# Nanobody mutations against PTS sugar transporter subunit IIA

Target, PTS sugar transporter subunit IIA from Cetobacterium: MFKIIVSGHGEFASAIEKTLEYIIGKQENIDYINFNNGMGIKELEERYIESVLKNEDRETLFLTDLAGGTPFSTAVTLSQSMKDIYVLGGINIPTILAAIEYRDQESLEKTVGDIINHGKESIVTFQKKELNDNFQNDDGI

Starting nanobody (both chains are numbered sequentially, without an antibody scheme): QVQLQESGGGLVQPGGSLRLSCAASGSIADINASGWYRQPPGKQREWVATINKDGRTLYADSVKGRFAISRDNAKNTVYLQMNDLKPEDTAVYYCNARSKDGSSWGQGTQVTVSS

A model of the two together, with the target as the first chain:
Amino acid sequence: MFKIIVSGHGEFASAIEKTLEYIIGKQENIDYINFNNGMGIKELEERYIESVLKNEDRETLFLTDLAGGTPFSTAVTLSQSMKDIYVLGGINIPTILAAIEYRDQESLEKTVGDIINHGKESIVTFQKKELNDNFQNDDGI
Amino acid sequence: QVQLQESGGGLVQPGGSLRLSCAASGSIADINASGWYRQPPGKQREWVATINKDGRTLYADSVKGRFAISRDNAKNTVYLQMNDLKPEDTAVYYCNARSKDGSSWGQGTQVTVSS
Repeated sequence: MFKIIVSGHGEFASAIEKTLEYIIGKQENIDYINFNNGMGIKELEERYIESVLKNEDRETLFLTDLAGGTPFSTAVTLSQSMKDIYVLGGINIPTILAAIEYRDQESLEKTVGDIINHGKESIVTFQKKELNDNFQNDDGI
Repeated sequence: QVQLQESGGGLVQPGGSLRLSCAASGSIADINASGWYRQPPGKQREWVATINKDGRTLYADSVKGRFAISRDNAKNTVYLQMNDLKPEDTAVYYCNARSKDGSSWGQGTQVTVSS
């Protein structure tokens, strides 16, 4: 079971925790780390390191709110200094649900691509299709 | 990839002190994080303390203020000074070193805190 770390600006991570608890109940081996106003990059990094180290040698997946934001960049820096750390940015609820589903089945190395694709494919729009009334113009034929 | 060997474990009375050493087979100067974990009887292994490449230290809440981690890069050794020991500190203590190439573990040293 790989570790999941949810992190983002403000109360992103804590709001996700409450949302997931409502939808699917409390989940083990997930840490939620907010990047709050007034927090420095060093403090954020320390919280990430502590969370990763609690997971010993297991693979870790960071799920962050914005690609290129401070949570994302801090996790990327950590992934360059420690093995088996993967970082996603711009995640949504379906991305997190896919990560939870896959974490007991296969290694993160094998599943991270599928998790990304699930998150991307979950962004949909309602397509309003105009009815083509030209069918009435076909003289009963 | 370094090899790690712990030493300094033993039996100690509550309130006592003990110093653990973790000798590495190679340079620890480039290791991004090194530290200590412990496995209490019948429980999962848990994190205790870490020292970063830049020398900053982090501690689990249960040991903060009682334990001190340090390292000597010239001797390739990481130390854990344990003060004010409690029965709940009884565990097998493992040294760990983490880098971009993976993780190394020692074989463990027993610490027993008993009156």

All structures and binding outcomes here are computed predictions, and none comes from an assay.

## The CDRs around the target's I49, L53 and M82

Predicted binding with A33->Q in CDR1 plus S99->N and S103->P in CDR3 worsens sharply. In the template (the best design so far), A33 grazes target M82, S99 hydrogen bonds backbone to backbone with target K83, and S103 hydrogen bonds to target D57. The variant cannot be placed reliably. Proline has no hydroxyl and restricts the backbone, which may hurt, but any of the three could be responsible.

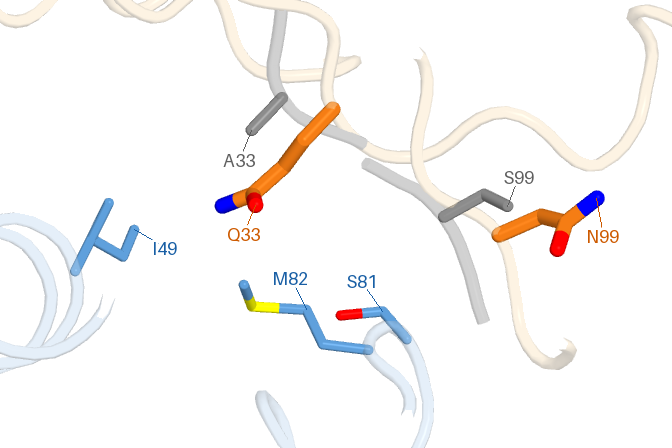
A33->Q and S99->N near target I49, S81 and M82, with old side chains gray, new ones orange and target residues blue. In every panel, a dashed line is a polar contact in that particular model; some don't hold up in repeat predictions, and the text doesn't count them.

In the computational screen, L58->I in CDR2 with S99->T is predicted to weaken binding. L58 normally rests against target E46 and I49, and this variant also has no dependable pose. Both mutations add branching next to the backbone, so a poorer fit is plausible at either site.

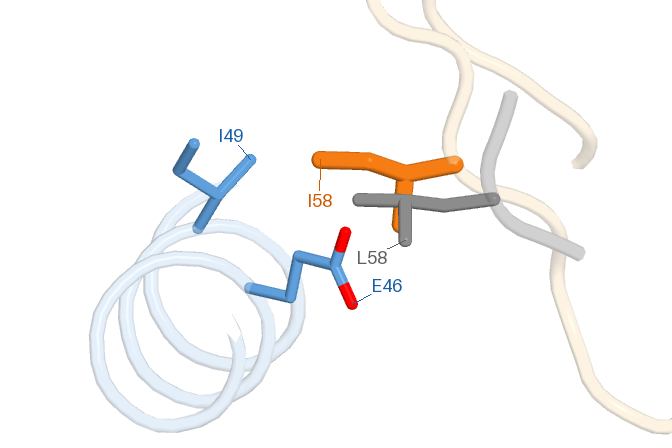
L58->I beside target E46 and I49.

The combination of N32->D, R98->Y and D101->S is likely a major setback. N32 in CDR1 hydrogen bonds to the target's S81 backbone. In CDR3, R98 lies against target L53 and hydrogen bonds to the target's E56 backbone, while D101 only brushes target K83. The variant's placement is uncertain, though adding an acid and removing an arginine may suit this acidic surface poorly.

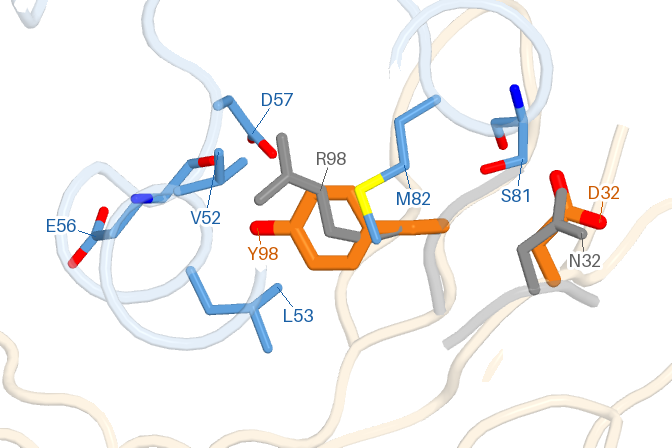
R98->Y and N32->D, laid onto the template's pose, with target V52, L53, E56, D57, S81 and M82.

With A33->I in place, predicted binding is stronger than for the template. Where alanine hardly reached target M82, isoleucine sits against both M82 and L53, and the binder's R98 also gains contact with M82. The larger nonpolar side chain probably covers hydrophobic surface that alanine left open. This single mutation is carried forward.

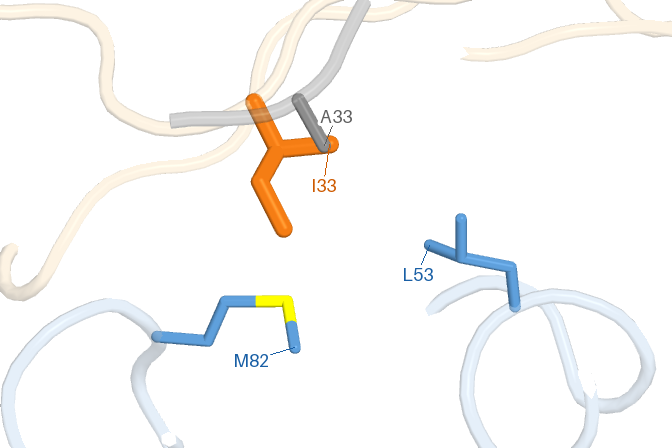
A33->I beside target L53 and M82.

If N52->I in CDR2 and S99->D go ahead, the template is expected to be outperformed by a wide margin. N52 had no consistent partner, whereas I52 meets target I49, a natural hydrophobic pairing. D99 keeps the backbone hydrogen bond to target K83, and the neighboring K100 settles against target S81. Aspartate might help shape the loop, but the credit cannot be divided. Both mutations join the template.

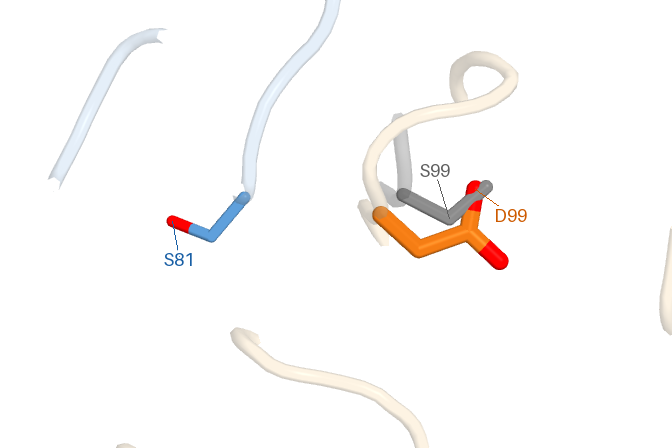
S99->D near target S81.

## CDR2 and CDR3 between the target's E46 and K83

Modelled binding by the variant with Y59->L, N96->R and D99->S trails that of the template. Y59 in CDR2 loses its faint contact with target E50, and R96 in CDR3 leans on target E56 without forming a salt bridge. S99 lacks the backbone bond to target K83, although serine made it in the starting design. R98 now bonds to the K83 backbone instead of target E56, and both R98 and framework Y37 leave target L53. That suggests an unfavorable rearrangement of CDR3, which cannot be pinned on one mutation.

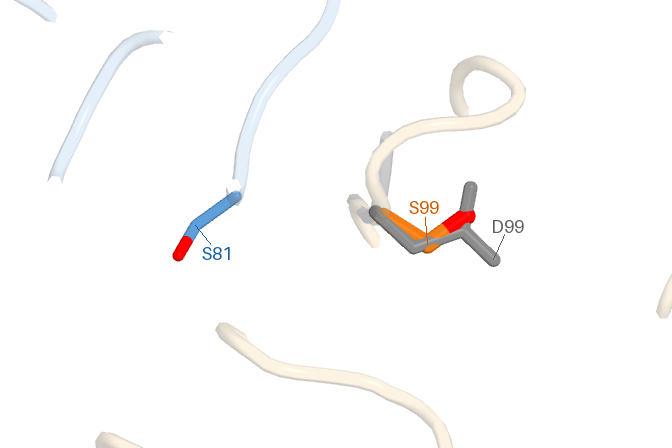
D99->S near target S81.

Computed binding with L58->Y and D99->L drops steeply, and no trustworthy pose emerges. Tyrosine may be too bulky for leucine's place against target E46 and I49. Leucine at 99 could also disturb the stretch of loop that bonds to target K83.

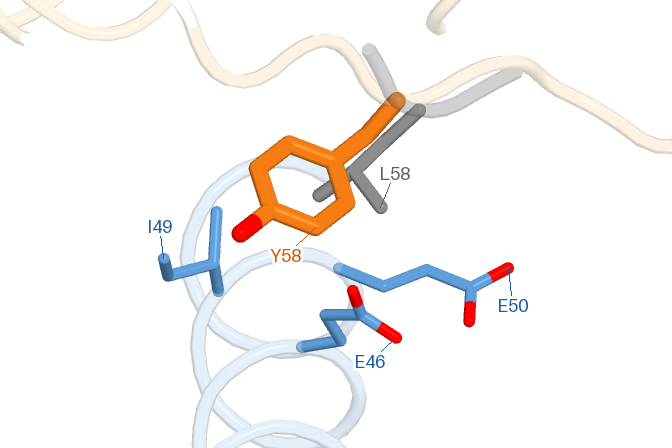
L58->Y beside target E46, I49 and E50.

The screen predicts that R98->Y with S103->G weakens binding greatly. Y98 touches target L53 and M82 and hydrogen bonds to target D57, but lacks arginine's bond to the target's E56 backbone. Glycine gives up serine's bond to D57, and K100 loses its backbone bond to target S81. The tyrosine's contacts apparently fail to make up for these anchors, and glycine may also loosen the loop.

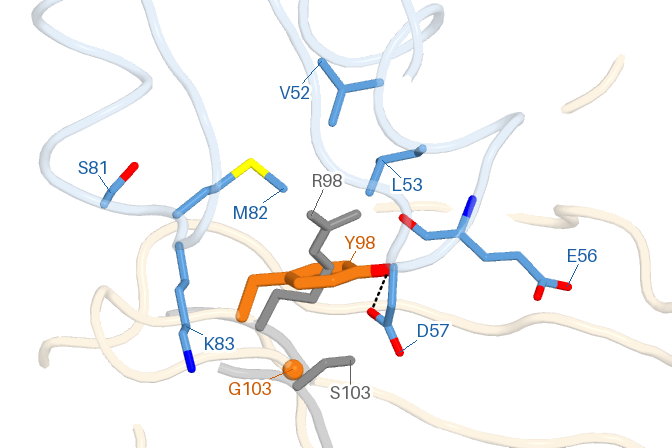
R98->Y and S103->G with target V52, L53, E56, D57, S81, M82 and K83.

D101->S alone is likely a wash. Either side chain just skims target K83, so the charge here seems to matter little. The template keeps D101.

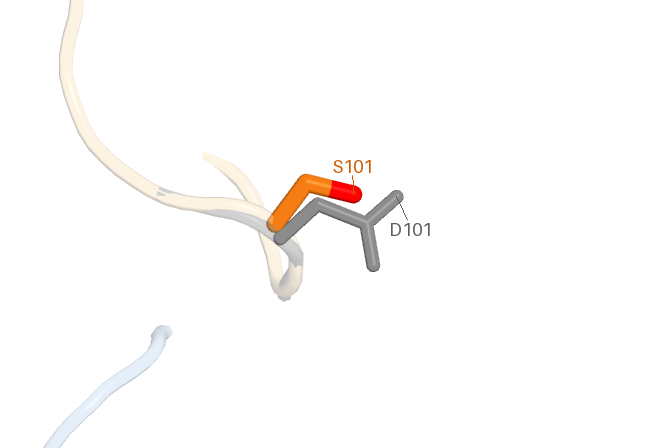
D101->S, with no target residue close enough to be drawn.

With D99->L and S103->K in place, modelled binding is weaker than for the template. K103 trades serine's bond to target D57 for a salt bridge and a backbone hydrogen bond with target E56. Meanwhile, L99 loses the backbone bond to target K83, and K100 loses its packing against target S81. In the framework, R45 no longer rests on E56 and W105 no longer bonds to D57. An attractive new charge pair can evidently come with losses that outweigh it.

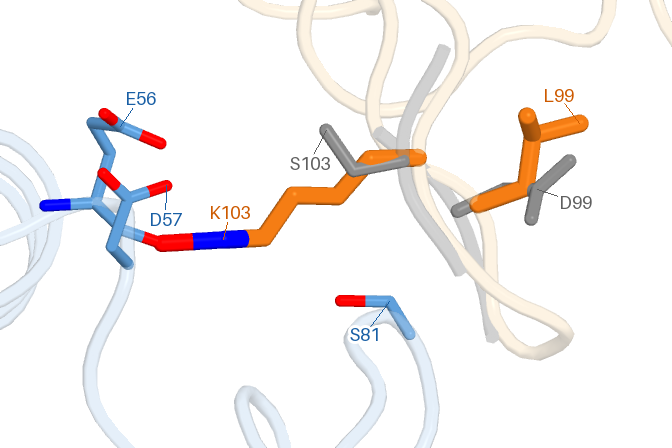
D99->L and S103->K with target E56, D57 and S81.

If L58->A goes ahead, the template is predicted to be much the better binder. The variant has no reliable pose, and here a single mutation is responsible. Alanine is probably too short to cover target I49 and the nonpolar stem of target E46. Since the isoleucine and tyrosine variants also fell behind, albeit with other mutations, leucine's particular shape may matter.

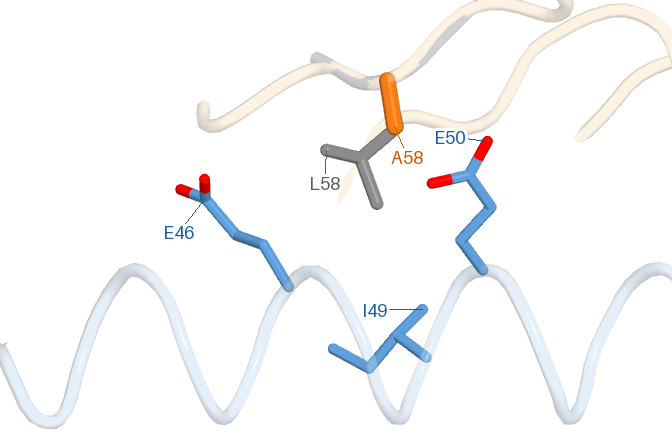
L58->A, laid onto the template's pose, with target E46, I49 and E50.

## CDR1 and its neighbors at the target's helices

Predicted binding by the variant with N32->G, I33->R and R56->Y falls far short of the template's. The nanobody takes a different pose: G32 grazes target I23 and I24, R33 pairs with target Q27 and E101, and Y56 lies on target P94 and L97. The original site may be lost because a charge replaces I33 against target I49, L53 and M82, or because R56 in CDR2 no longer supplies salt bridges to target E45 and E46.

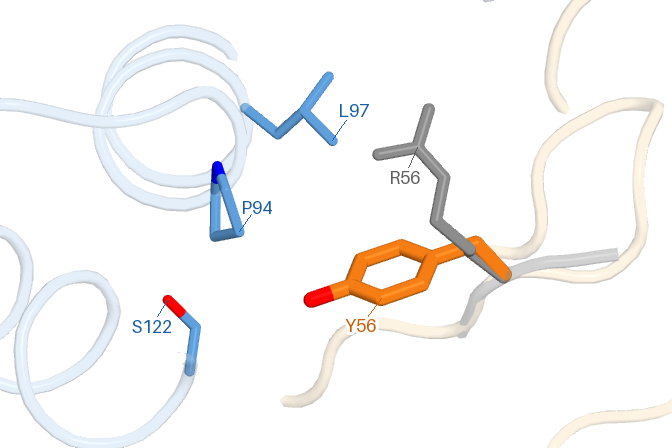
R56->Y, with the old binder laid onto the new pose, near target P94, L97 and S122.

Computed binding with N32->T and R98->L worsens substantially. T32 still sits against target S81, much as asparagine did. L98 makes only glancing contact with target L53 and M82, and its side chain cannot hydrogen bond to the target's E56 backbone. I33 and Y37 also lose contact with L53. The contacts point toward position 98, which seems to need arginine's reach and polar tip, though N32->T may contribute.

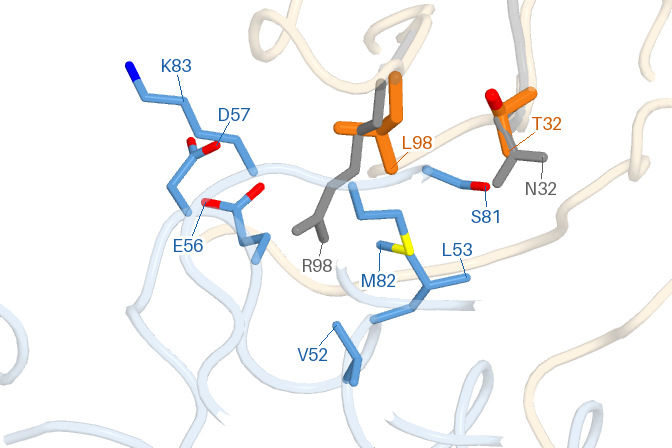
R98->L and N32->T with target V52, L53, E56, D57, S81, M82 and K83.

In the screen, I33->F and S34->L in CDR1, together with D101->S, are predicted to strengthen binding. F33 keeps target I49 and M82, gives up L53, and reaches L78 and S81. L34 has no regular target contact, and S101 remains marginal. L58 gains target E50, while I52 leaves target I49, R56 leaves target K42 and R98 leaves target L53. D101->S was neutral alone, so the ring's broader coverage is the likeliest explanation, although L34 could act indirectly. All three are carried forward.

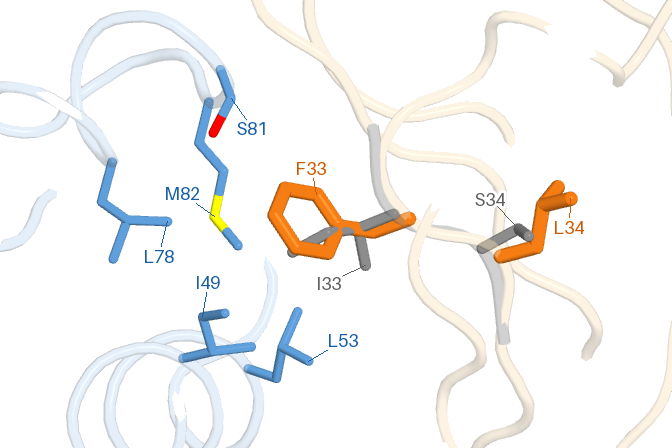
I33->F and S34->L with target I49, L53, L78, S81 and M82.

The combination of N32->G, L58->N and R98->N is likely a severe setback. Its pose is too uncertain to read, but the template shows what is at stake. Glycine removes the side chain that bonds to target S81, N58 puts a polar group where leucine covers target I49, and N98 may be too short to reach the target's E56 backbone.

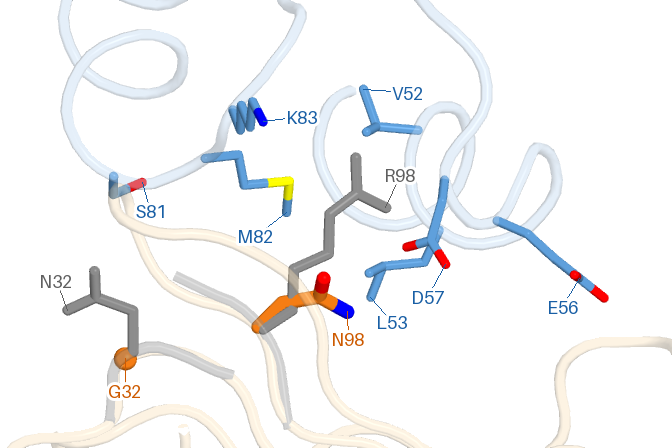
R98->N and N32->G, laid onto the template's pose, with target V52, L53, E56, D57, S81, M82 and K83.

## The whole interface

The best design carries A33->F, S34->L, N52->I, S99->D and D101->S. It has a confidently modelled interface and is predicted to bind far better than the starting nanobody.

Its sequence: QVQLQESGGGLVQPGGSLRLSCAASGSIADINFLGWYRQPPGKQREWVATIIKDGRTLYADSVKGRFAISRDNAKNTVYLQMNDLKPEDTAVYYCNARDKSGSSWGQGTQVTVSS

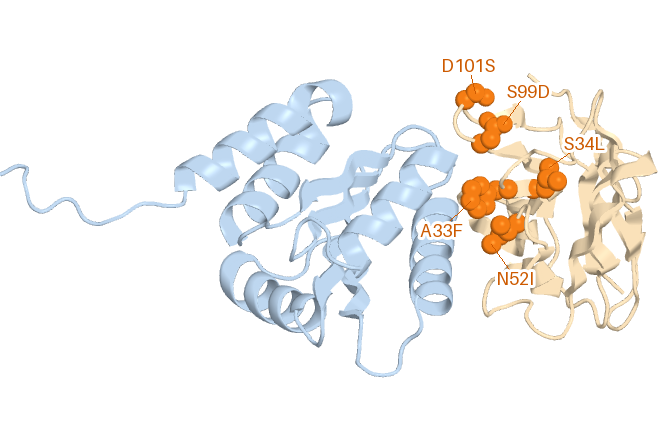
The final complex, with the target pale blue, the binder pale orange and side chains that differ from the start as orange spheres.

The predictions favor hydrophobic cover over the target's I49, L53, L78 and M82. That means a large nonpolar side chain at binder position 33 and leucine at 58, while Y37, W47 and T50 lie against target L53. I52 and D99 are favored as a pair, although I52's direct contact does not persist in the final design.

Around that patch, the models favor keeping the polar anchors. Binder R56 forms salt bridges with target E45 and E46, R45 and R98 hold target E56, and S103 and W105 bond to target D57. N32 bonds to the target's S81 backbone, while D99 and K100 pair backbone to backbone with target K83 and S81. Position 101 accepts aspartate or serine.

The predictions argue against shrinking L58. With less certainty, since these mutations came in combinations, they also disfavor replacing R98 or S103, putting a polar or charged residue at 33, and adding positive charge near target E56 at the expense of CDR3's existing hydrogen bonds.